Reading a Designed Interface, Mutation by Mutation: A Minibinder on the Acetyltransferase HPA2

Target, histone acetyltransferase HPA2 from Bacillales (possibly one domain of it): MEYRLATTDDMELLIDLRKRLLVEEGQTVSSDIDEELRNFFEKQLNSGQFVQWIIEEDKNVLATGGIQFISFPPSYSNSTGIRGYILNMYTTPESRGRGLAKQLVERIFKEAQGRNVHHIFLISSPMGKPLYKKLGFKENDIYMEYFIN
Starting binder, a 70-residue minibinder: QSILAMVADVVLKVYKKNKALRPLAQVLQKVYSRYIRARGEGASKEEIERLEKEIRVLIAALERGLAASQ

Structure prediction before any mutation:
Amino acid sequence: MEYRLATTDDMELLIDLRKRLLVEEGQTVSSDIDEELRNFFEKQLNSGQFVQWIIEEDKNVLATGGIQFISFPPSYSNSTGIRGYILNMYTTPESRGRGLAKQLVERIFKEAQGRNVHHIFLISSPMGKPLYKKLGFKENDIYMEYFIN
Amino acid sequence: QSILAMVADVVLKVYKKNKALRPLAQVLQKVYSRYIRARGEGASKEEIERLEKEIRVLIAALERGLAASQ
Repeated sequence: MEYRLATTDDMELLIDLRKRLLVEEGQTVSSDIDEELRNFFEKQLNSGQFVQWIIEEDKNVLATGGIQFISFPPSYSNSTGIRGYILNMYTTPESRGRGLAKQLVERIFKEAQGRNVHHIFLISSPMGKPLYKKLGFKENDIYMEYFIN
Repeated sequence: QSILAMVADVVLKVYKKNKALRPLAQVLQKVYSRYIRARGEGASKEEIERLEKEIRVLIAALERGLAASQ
């Protein structure tokens, strides 16, 4: 089993895995977003502010997970203002139940620690909540959203 | 292969390879949304299994349509 960082050579793979994740979570395919995804991954991978881990076995992708480092206004609890946003967490159905998501989060935590980033957050699917709670994530109830037409 | 993965596989293939099958893929996605909601709301095992059967029938129909368009 091999662990590696994604590069721009993995562009088409990352696009495919992201689309699989979105459809599996119940999003309706309404348009082709390949170009938007390519632009996102290229820009973010080249910026150095986005890291994506890939777990492989015999050239087959088993799981992937990433973190985007985002600037927020500094605060007394977070003087740099930098937060780590965990995203793109996906384990293939054939590889589930092997603790791969936990291993990805552990590597993501090491990356964040190495950058002196201490505030990590995510938006979990209902199925992902038990895992993240077990890993020490805490829910809060202050998330609010509004959709402008 | 899990039902989640099978839905993603067939829908993405249809969207990419066969525009004529997109309406049927949209029907599949509607049933799949009901399935995901039912699981999240703790629906009965019997209701979940009924939705899974509907999803598998639609997947098979889409796979036949994809094969026929070769």

Histone acetyltransferases transfer acetyl groups to histones. The site considered here centres on a target helix carrying Lys19, Arg20, Val23 and Glu24, and on the loop after it, Gly26 to Asp32. Pro93 and Glu94 lie at one edge. The binder meets this surface with two helices. In helix 1, Leu4, Ala5, Ala8, Asp9, Val11, Leu12 and Tyr15 face the target; in helix 2, Gln29 and Tyr32 do. Every structure and every verdict below is computed from a modelled interface, not measured in a laboratory.

Each mutant is built on the best design so far and compared with it. Try to answer each question before reading on.

1. The mutation is Tyr15Trp, in helix 1. The binder's Tyr15 lies against the target's Val29, Ser30, Ser31 and Asp32, and its side chain hydrogen-bonds to the backbone of Ser31. Is the predicted binding to the target lower or higher after this change?
Result: Higher, by the prediction, and the mutant becomes the best design so far. Trp15 still covers the target's Val29, Ser30 and Ser31, and its hydrogen bond now goes to the backbone of Val29. The likely reason is tryptophan's larger aromatic surface.

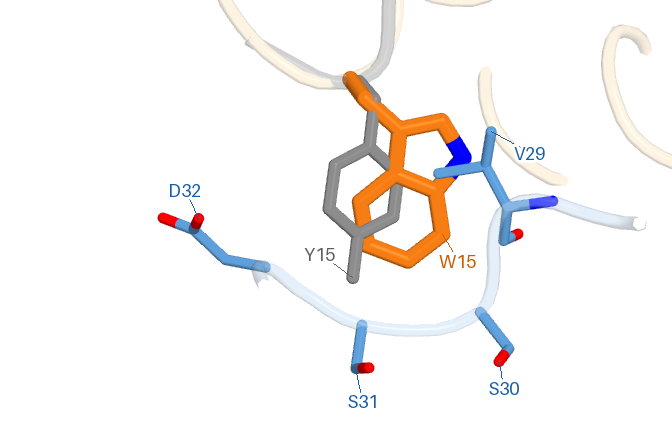
Close-up of Tyr15Trp beside the target's Val29, Ser30, Ser31 and Asp32, with the old side chain in gray, the new one in orange and the target's residues in blue. These views use one predicted model apiece and draw its polar contacts as dashes; some don't hold up in repeat predictions, and the text doesn't count them.

2. The mutation is Tyr32Phe, in helix 2. The binder's Tyr32 rests on the target's Glu24 and Gly26, and its side chain hydrogen-bonds to the backbone of Glu24. Is there any predicted binding benefit from Tyr32Phe?
Result: No benefit and no harm is predicted, so the best design so far stands. Phe32 keeps the contacts with the target's Glu24 and Gly26 but has no hydroxyl for the hydrogen bond. It seems that the ring supplies most of what this position offers.

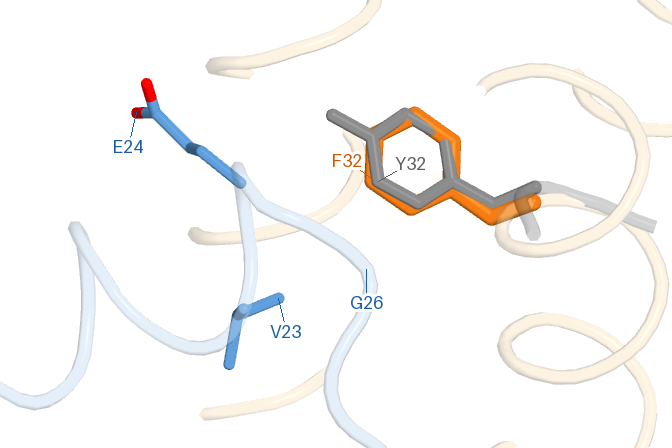
Close-up of Tyr32Phe beside the target's Val23, Glu24 and Gly26.

3. The mutation is Ala5Gly, near the start of helix 1. The binder's Ala5 sits against the target's Pro93. Describe the change in predicted affinity.
Result: Predicted affinity holds steady, and the best design so far is kept. Gly5 makes only marginal contact with the target's Glu24 and Pro93. Alanine's single methyl group is small, which may be why so little changes without it.

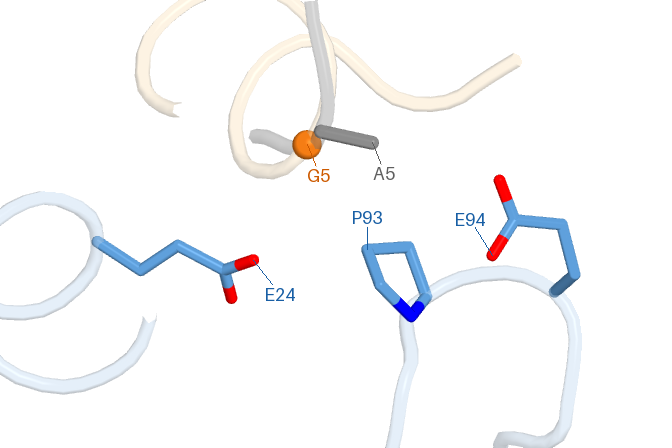
Close-up of Ala5Gly beside the target's Glu24, Pro93 and Glu94.

4. The mutation is Val11Leu, in helix 1. The binder's Val11 lies against the target's Val29. If this mutant were made, would it be expected to lose grip on the target?
Result: Yes, its grip is predicted to loosen, and by a large margin. The best design so far is unchanged. The model gives no reliable position for Leu11, so the contacts cannot explain the loss. One inference is that leucine's extra length fits poorly here, even though both residues are oily.

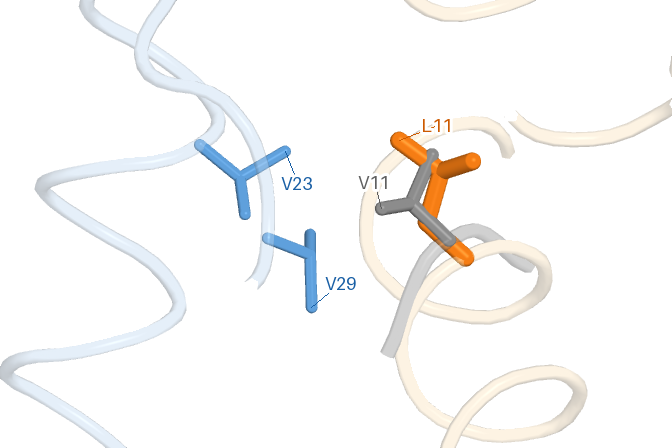
Close-up of Val11Leu beside the target's Val23 and Val29.

5. The mutation is Gln1Phe, in the loop that leads into helix 1. The binder's Gln1 only grazes the target's Glu94. Predict the outcome for complex formation with the target.
Result: Complex formation is predicted to be unaffected, and the best design so far stays in place. Phe1 also does no more than graze the target's Glu94. A large aromatic ring probably gains little where it finds so little surface to cover.

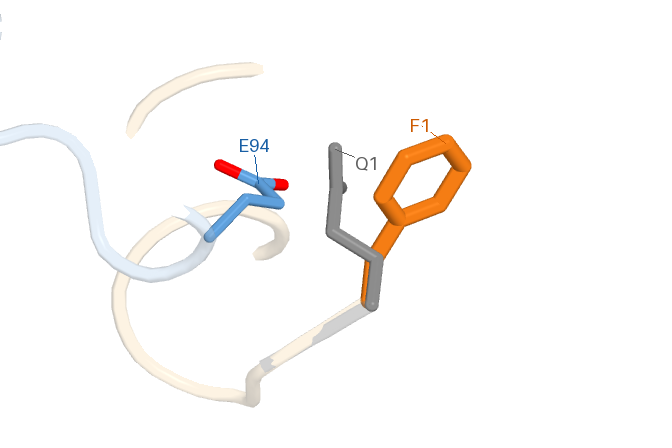
Close-up of Gln1Phe beside the target's Glu94.

6. Two mutations come together: Ala8Gln in helix 1 and Gln26Val in helix 2. The binder's Ala8 lies against the target's Arg20 and Val23, while its Gln26 has no lasting contact with the target. Give a verdict on predicted binding: tighter, looser or the same?
Result: Looser, by the prediction, so neither mutation is carried forward. Neither new side chain is placed reliably, and the pair was not separated, so the blame cannot be assigned. Glutamine's bulk may be awkward where alanine sat close to the target.

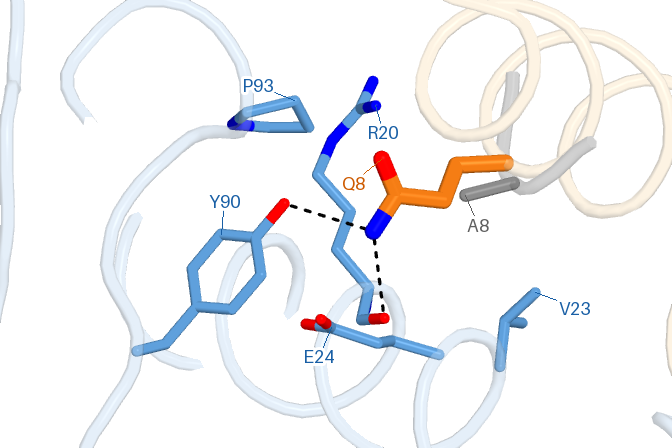
Close-up of Ala8Gln beside the target's Arg20, Val23, Glu24, Tyr90 and Pro93.

7. The mutation is Trp15Met, in helix 1. The binder's Trp15 covers the target's Val29, Ser30 and Ser31, and its side chain hydrogen-bonds to the backbone of Val29. Is predicted binding lower or higher after the change?
Result: Lower, by the prediction, and Trp15 stays in the best design so far. Met15 has no dependable position in the model. Methionine is oily but has neither an aromatic ring nor the N–H group of tryptophan, and either lack could account for the loss.

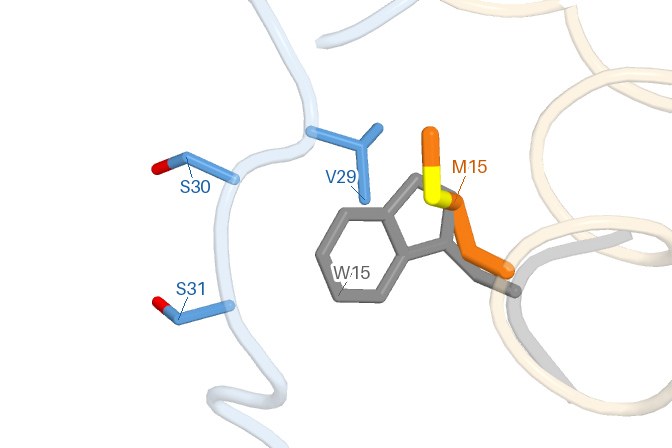
Close-up of Trp15Met beside the target's Val29, Ser30 and Ser31.

8. The mutation is Asp9Gly, in helix 1. The binder's Asp9 forms a salt bridge with the target's Arg20. Is there any predicted binding benefit from Asp9Gly?
Result: None, but no harm is predicted either, and the best design so far keeps Asp9. Gly9 has only slight contact with the target's Arg20, and the salt bridge is gone. Perhaps that bridge adds little overall, because charged groups must give up water to pair.

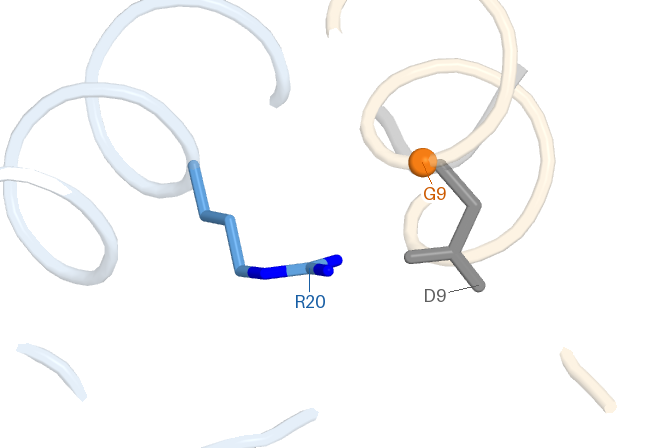
Close-up of Asp9Gly beside the target's Arg20.

9. Four mutations come together: Gln1Tyr and Ser2Tyr in the leading loop, and Val7Asp and Leu12Tyr in helix 1. In the binder, Gln1 grazes the target's Glu94, Ser2 grazes Pro93 and Val7 grazes Val23. Leu12 is more engaged, lying against the target's Lys19, Arg20 and Val23. Describe the change in predicted affinity.
Result: Predicted affinity falls, and the best design so far is unchanged. None of the four new side chains is placed reliably, so the model does not show which of them does the damage. Replacing well-engaged Leu12 with a bulkier, more polar residue is one plausible contributor.

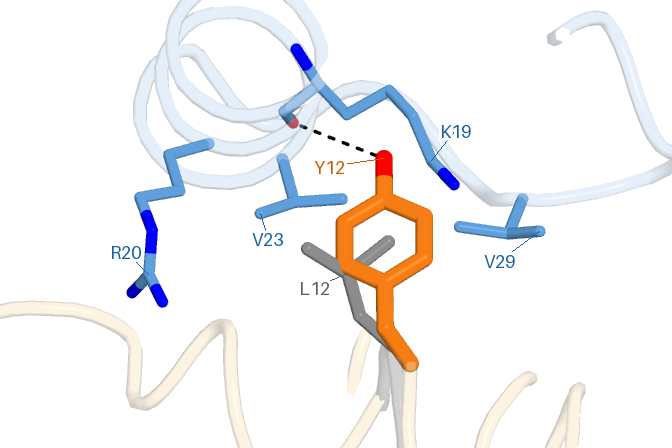
Close-up of Leu12Tyr beside the target's Lys19, Arg20, Val23 and Val29.

10. The mutation is Ser33Arg, in helix 2. The binder's Ser33 has a slight contact with the target's Gly26. If this mutant were made, would it be expected to lose grip on the target?
Result: No, its grip is predicted to tighten, and Arg33 joins the best design so far. It lies against the target's Gly26 and forms a hydrogen bond with Thr28. The probable reason is reach: arginine is much longer than serine.

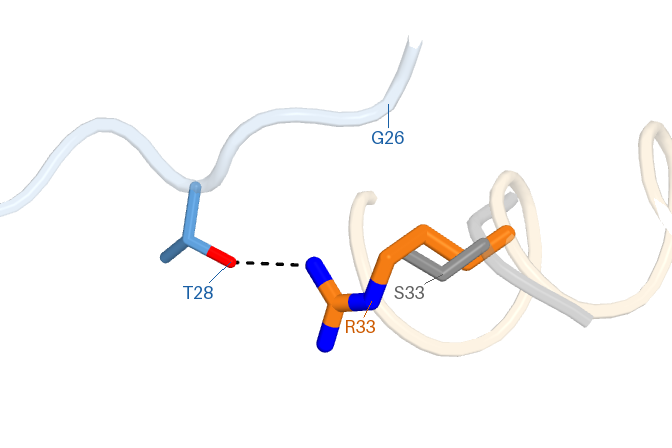
Close-up of Ser33Arg beside the target's Gly26 and Thr28.

11. Two mutations come together: Ala8Asn in helix 1 and Tyr32Ala in helix 2. The binder's Ala8 lies against the target's Arg20 and Val23. Its Tyr32 rests on the target's Glu24, with a side-chain hydrogen bond to that residue's backbone. Predict the outcome for complex formation.
Result: Complex formation is predicted to be strongly disfavoured, and the best design so far stands. The model settles neither new side chain, and the two effects cannot be divided. Losing the large ring at position 32 is a likely part of the cost.

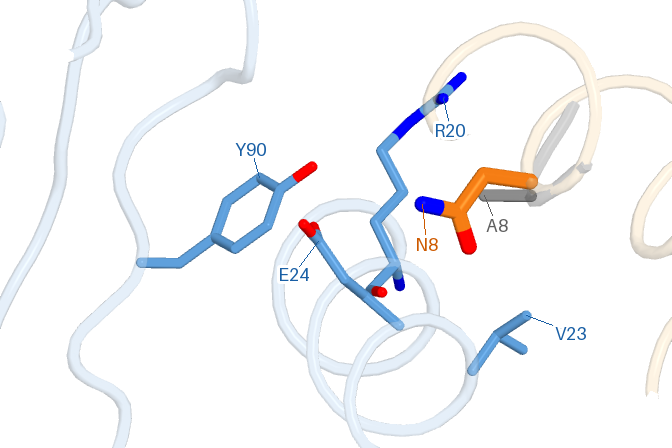
Close-up of Ala8Asn beside the target's Arg20, Val23, Glu24 and Tyr90.

12. Two mutations come together: Leu4Gly near the start of helix 1 and Gly40Glu in helix 2. The binder's Leu4 lies against the target's Glu24 and Pro93, while its Gly40 has no lasting contact with the target. Give a verdict on predicted binding: tighter, looser or the same?
Result: Tighter, by the prediction, and both mutations enter the best design so far. Gly4 keeps only a trace of contact with the target's Glu24, while Glu40 now lies against Pro126. The new contact may help, since glycine had no side chain to offer, but the pair was never split.

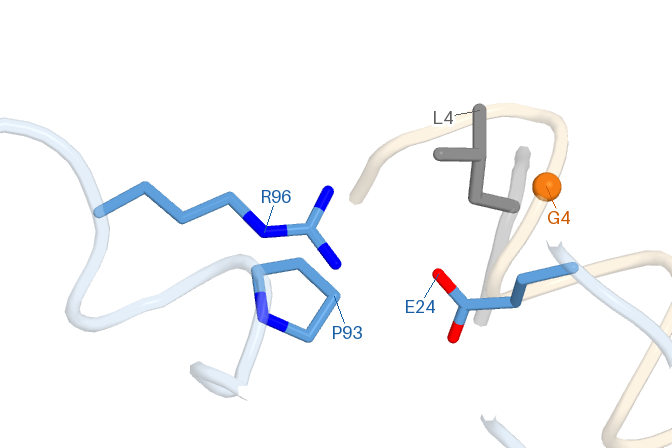
Close-up of Leu4Gly beside the target's Glu24, Pro93 and Arg96.

13. Four mutations come together: Ala25Gln, Val27Lys and Ile36Leu in helix 2, and Ser44Pro in a loop. Of the binder's original residues, only Ile36 is near the target, grazing Glu24, Glu25 and Gly26. Is predicted binding lower or higher after the change?
Result: Higher, by the prediction, and all four join the best design so far. Gln25 grazes the target's Val29, Leu36 repeats the light contacts of Ile36, and Lys27 and Pro44 stay clear of the target. Elsewhere, the binder's Val11 now also touches the target's Val23. These small shifts do not really explain the gain, and no single mutation can claim it.

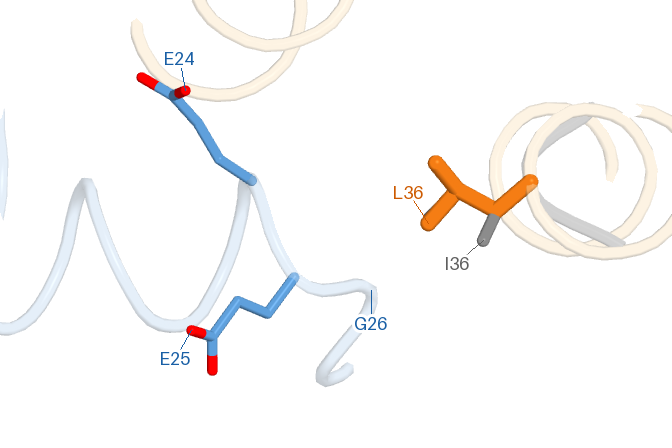
Close-up of Ile36Leu beside the target's Glu24, Glu25 and Gly26.

14. The mutation is Leu12Glu, in helix 1. The binder's Leu12 lies against the target's Lys19, Arg20 and Val23. Is there any predicted binding benefit from Leu12Glu?
Result: None. It is a large predicted liability, and the best design so far keeps Leu12. Glu12 comes close to the target's Asp16, which carries the same negative charge. Repulsion there, along with the loss of an oily side chain, probably outweighs any attraction to the nearby Lys19 and Arg20.

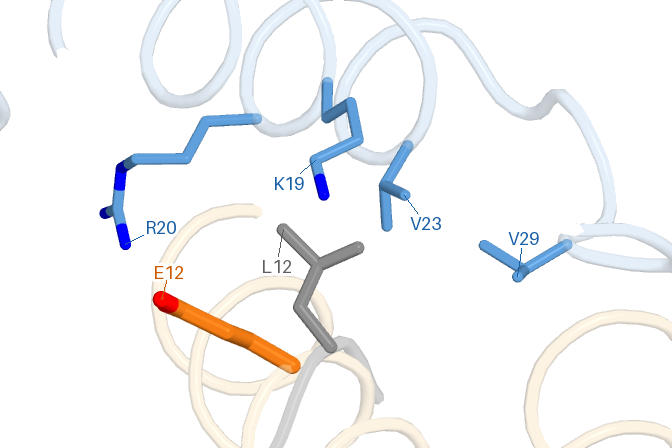
Close-up of Leu12Glu beside the target's Lys19, Arg20, Val23 and Val29.

15. The mutation is Val7Trp, in helix 1. The binder's Val7 has a slight contact with the target's Val23. Describe the change in predicted affinity.
Result: Predicted affinity falls sharply, and the best design so far is unchanged. Trp7 touches the target's Val23 no more than valine did. Elsewhere, the binder's Gln26 gains contact with the target's Thr28 and a side-chain hydrogen bond to the backbone of Val29, while Gln29 trades its bond to that backbone for one to Gly26's. The contacts do not account for so large a loss; tryptophan's bulk may simply be hard to accommodate.

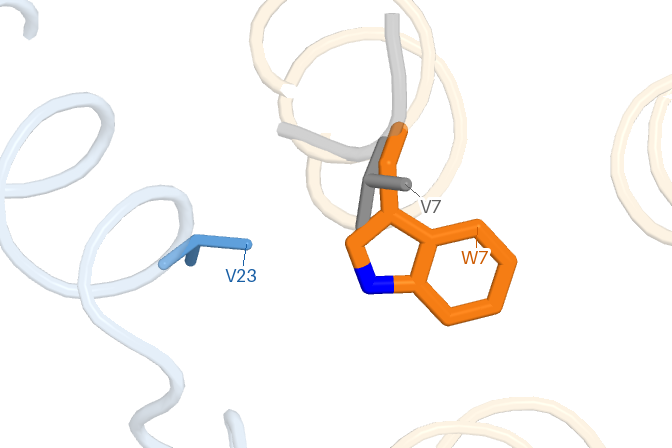
Close-up of Val7Trp beside the target's Val23.

16. Four mutations come together: Ala5Ser and Ala8Ile in helix 1, and Tyr32His and Arg39Val in helix 2. In the binder, Ala5 lies against the target's Pro93 and Ala8 against Val23. Tyr32 rests on the target's Glu24 and Gly26, with a side-chain hydrogen bond to Glu24's backbone, and Arg39 grazes Met127. If this mutant were made, would it be expected to lose grip on the target?
Result: Yes, its grip is predicted to loosen, and none of the four is kept. Yet several contacts are gained: Ser5 hydrogen-bonds to the target's Glu94, and Ile8 spreads over Arg20, Val23 and Glu24. The binder's Gln26 and Arg33 also form new side-chain hydrogen bonds, to the backbones of Val29 and Gly26. On the other side, His32 keeps only Glu24, and Val39 loses Met127. The smaller ring at position 32 may matter, but the mutations were not separated.

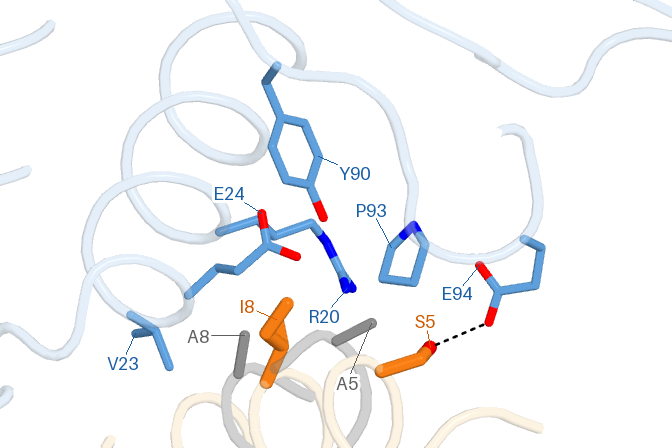
Close-up of Ala8Ile and Ala5Ser beside the target's Arg20, Val23, Glu24, Tyr90, Pro93 and Glu94.

17. The mutation is Arg33Tyr, in helix 2. The binder's Arg33 lies against the target's Gly26 and hydrogen-bonds to Thr28. Predict the outcome for complex formation with the target.
Result: Complex formation is predicted to be unaffected, so Arg33 stays. Tyr33 only brushes the target's Gly26 and loses the bond to Thr28, while the binder's Gln26 gains a side-chain hydrogen bond to the backbone of Val29. That gain may offset the loss.

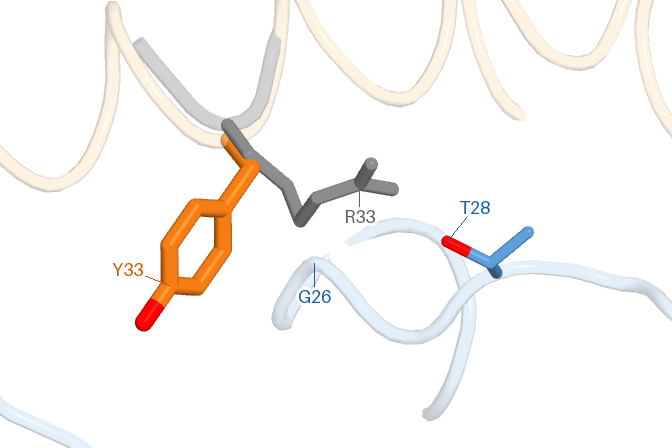
Close-up of Arg33Tyr beside the target's Gly26 and Thr28.

The overall best is the design that carries Leu4Gly, Tyr15Trp, Ala25Gln, Val27Lys, Ser33Arg, Ile36Leu, Gly40Glu and Ser44Pro. Its predicted binding is far better than that of the starting design.

Final design: QSIGAMVADVVLKVWKKNKALRPLQQKLQKVYRRYLRAREEGAPKEEIERLEKEIRVLIAALERGLAASQ

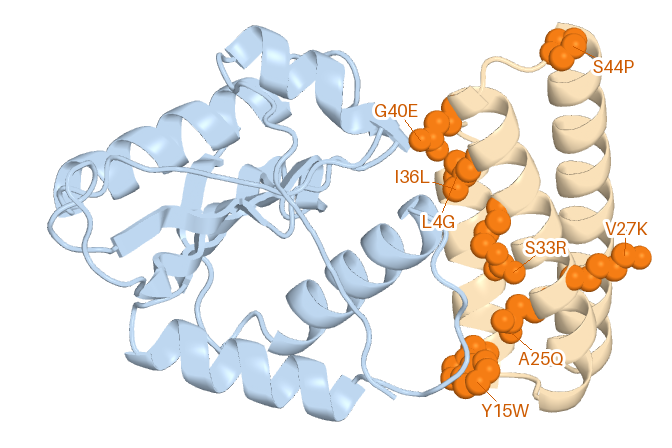
The whole final complex, with the target in pale blue, the binder in pale orange and the side chains that differ from the start shown as orange spheres.

What does this target want from a binder? The predictions favor an oily, well-fitted face on helix 1. Position 12 should stay leucine against the target's Lys19, Arg20 and Val23; a negative charge there is strongly disfavoured. Position 11 favors valine, and even leucine is predicted to cost a great deal. Position 15 wants a broad aromatic, with tryptophan ahead of tyrosine and methionine behind tryptophan. Position 7 should not take tryptophan. Position 8 is best left as alanine, although every larger residue tried there came with other mutations.

On helix 2, position 32 favors a large aromatic ring over the target's Glu24 and Gly26, and its hydroxyl looks dispensable. Position 33 favors a side chain longer than serine, with arginine and tyrosine predicted to be equivalent. Gln29, never varied, bonds through its side chain to the backbones of the target's Gln27 and Val29, and is sensibly kept. Glutamate at position 40 is promising but was tested only together with Leu4Gly.

Some positions are forgiving: Gln1Phe, Ala5Gly and Asp9Gly each leave predicted binding about where it was. Above all, avoid counting contacts alone, because mutants that gained some were still predicted to bind less well.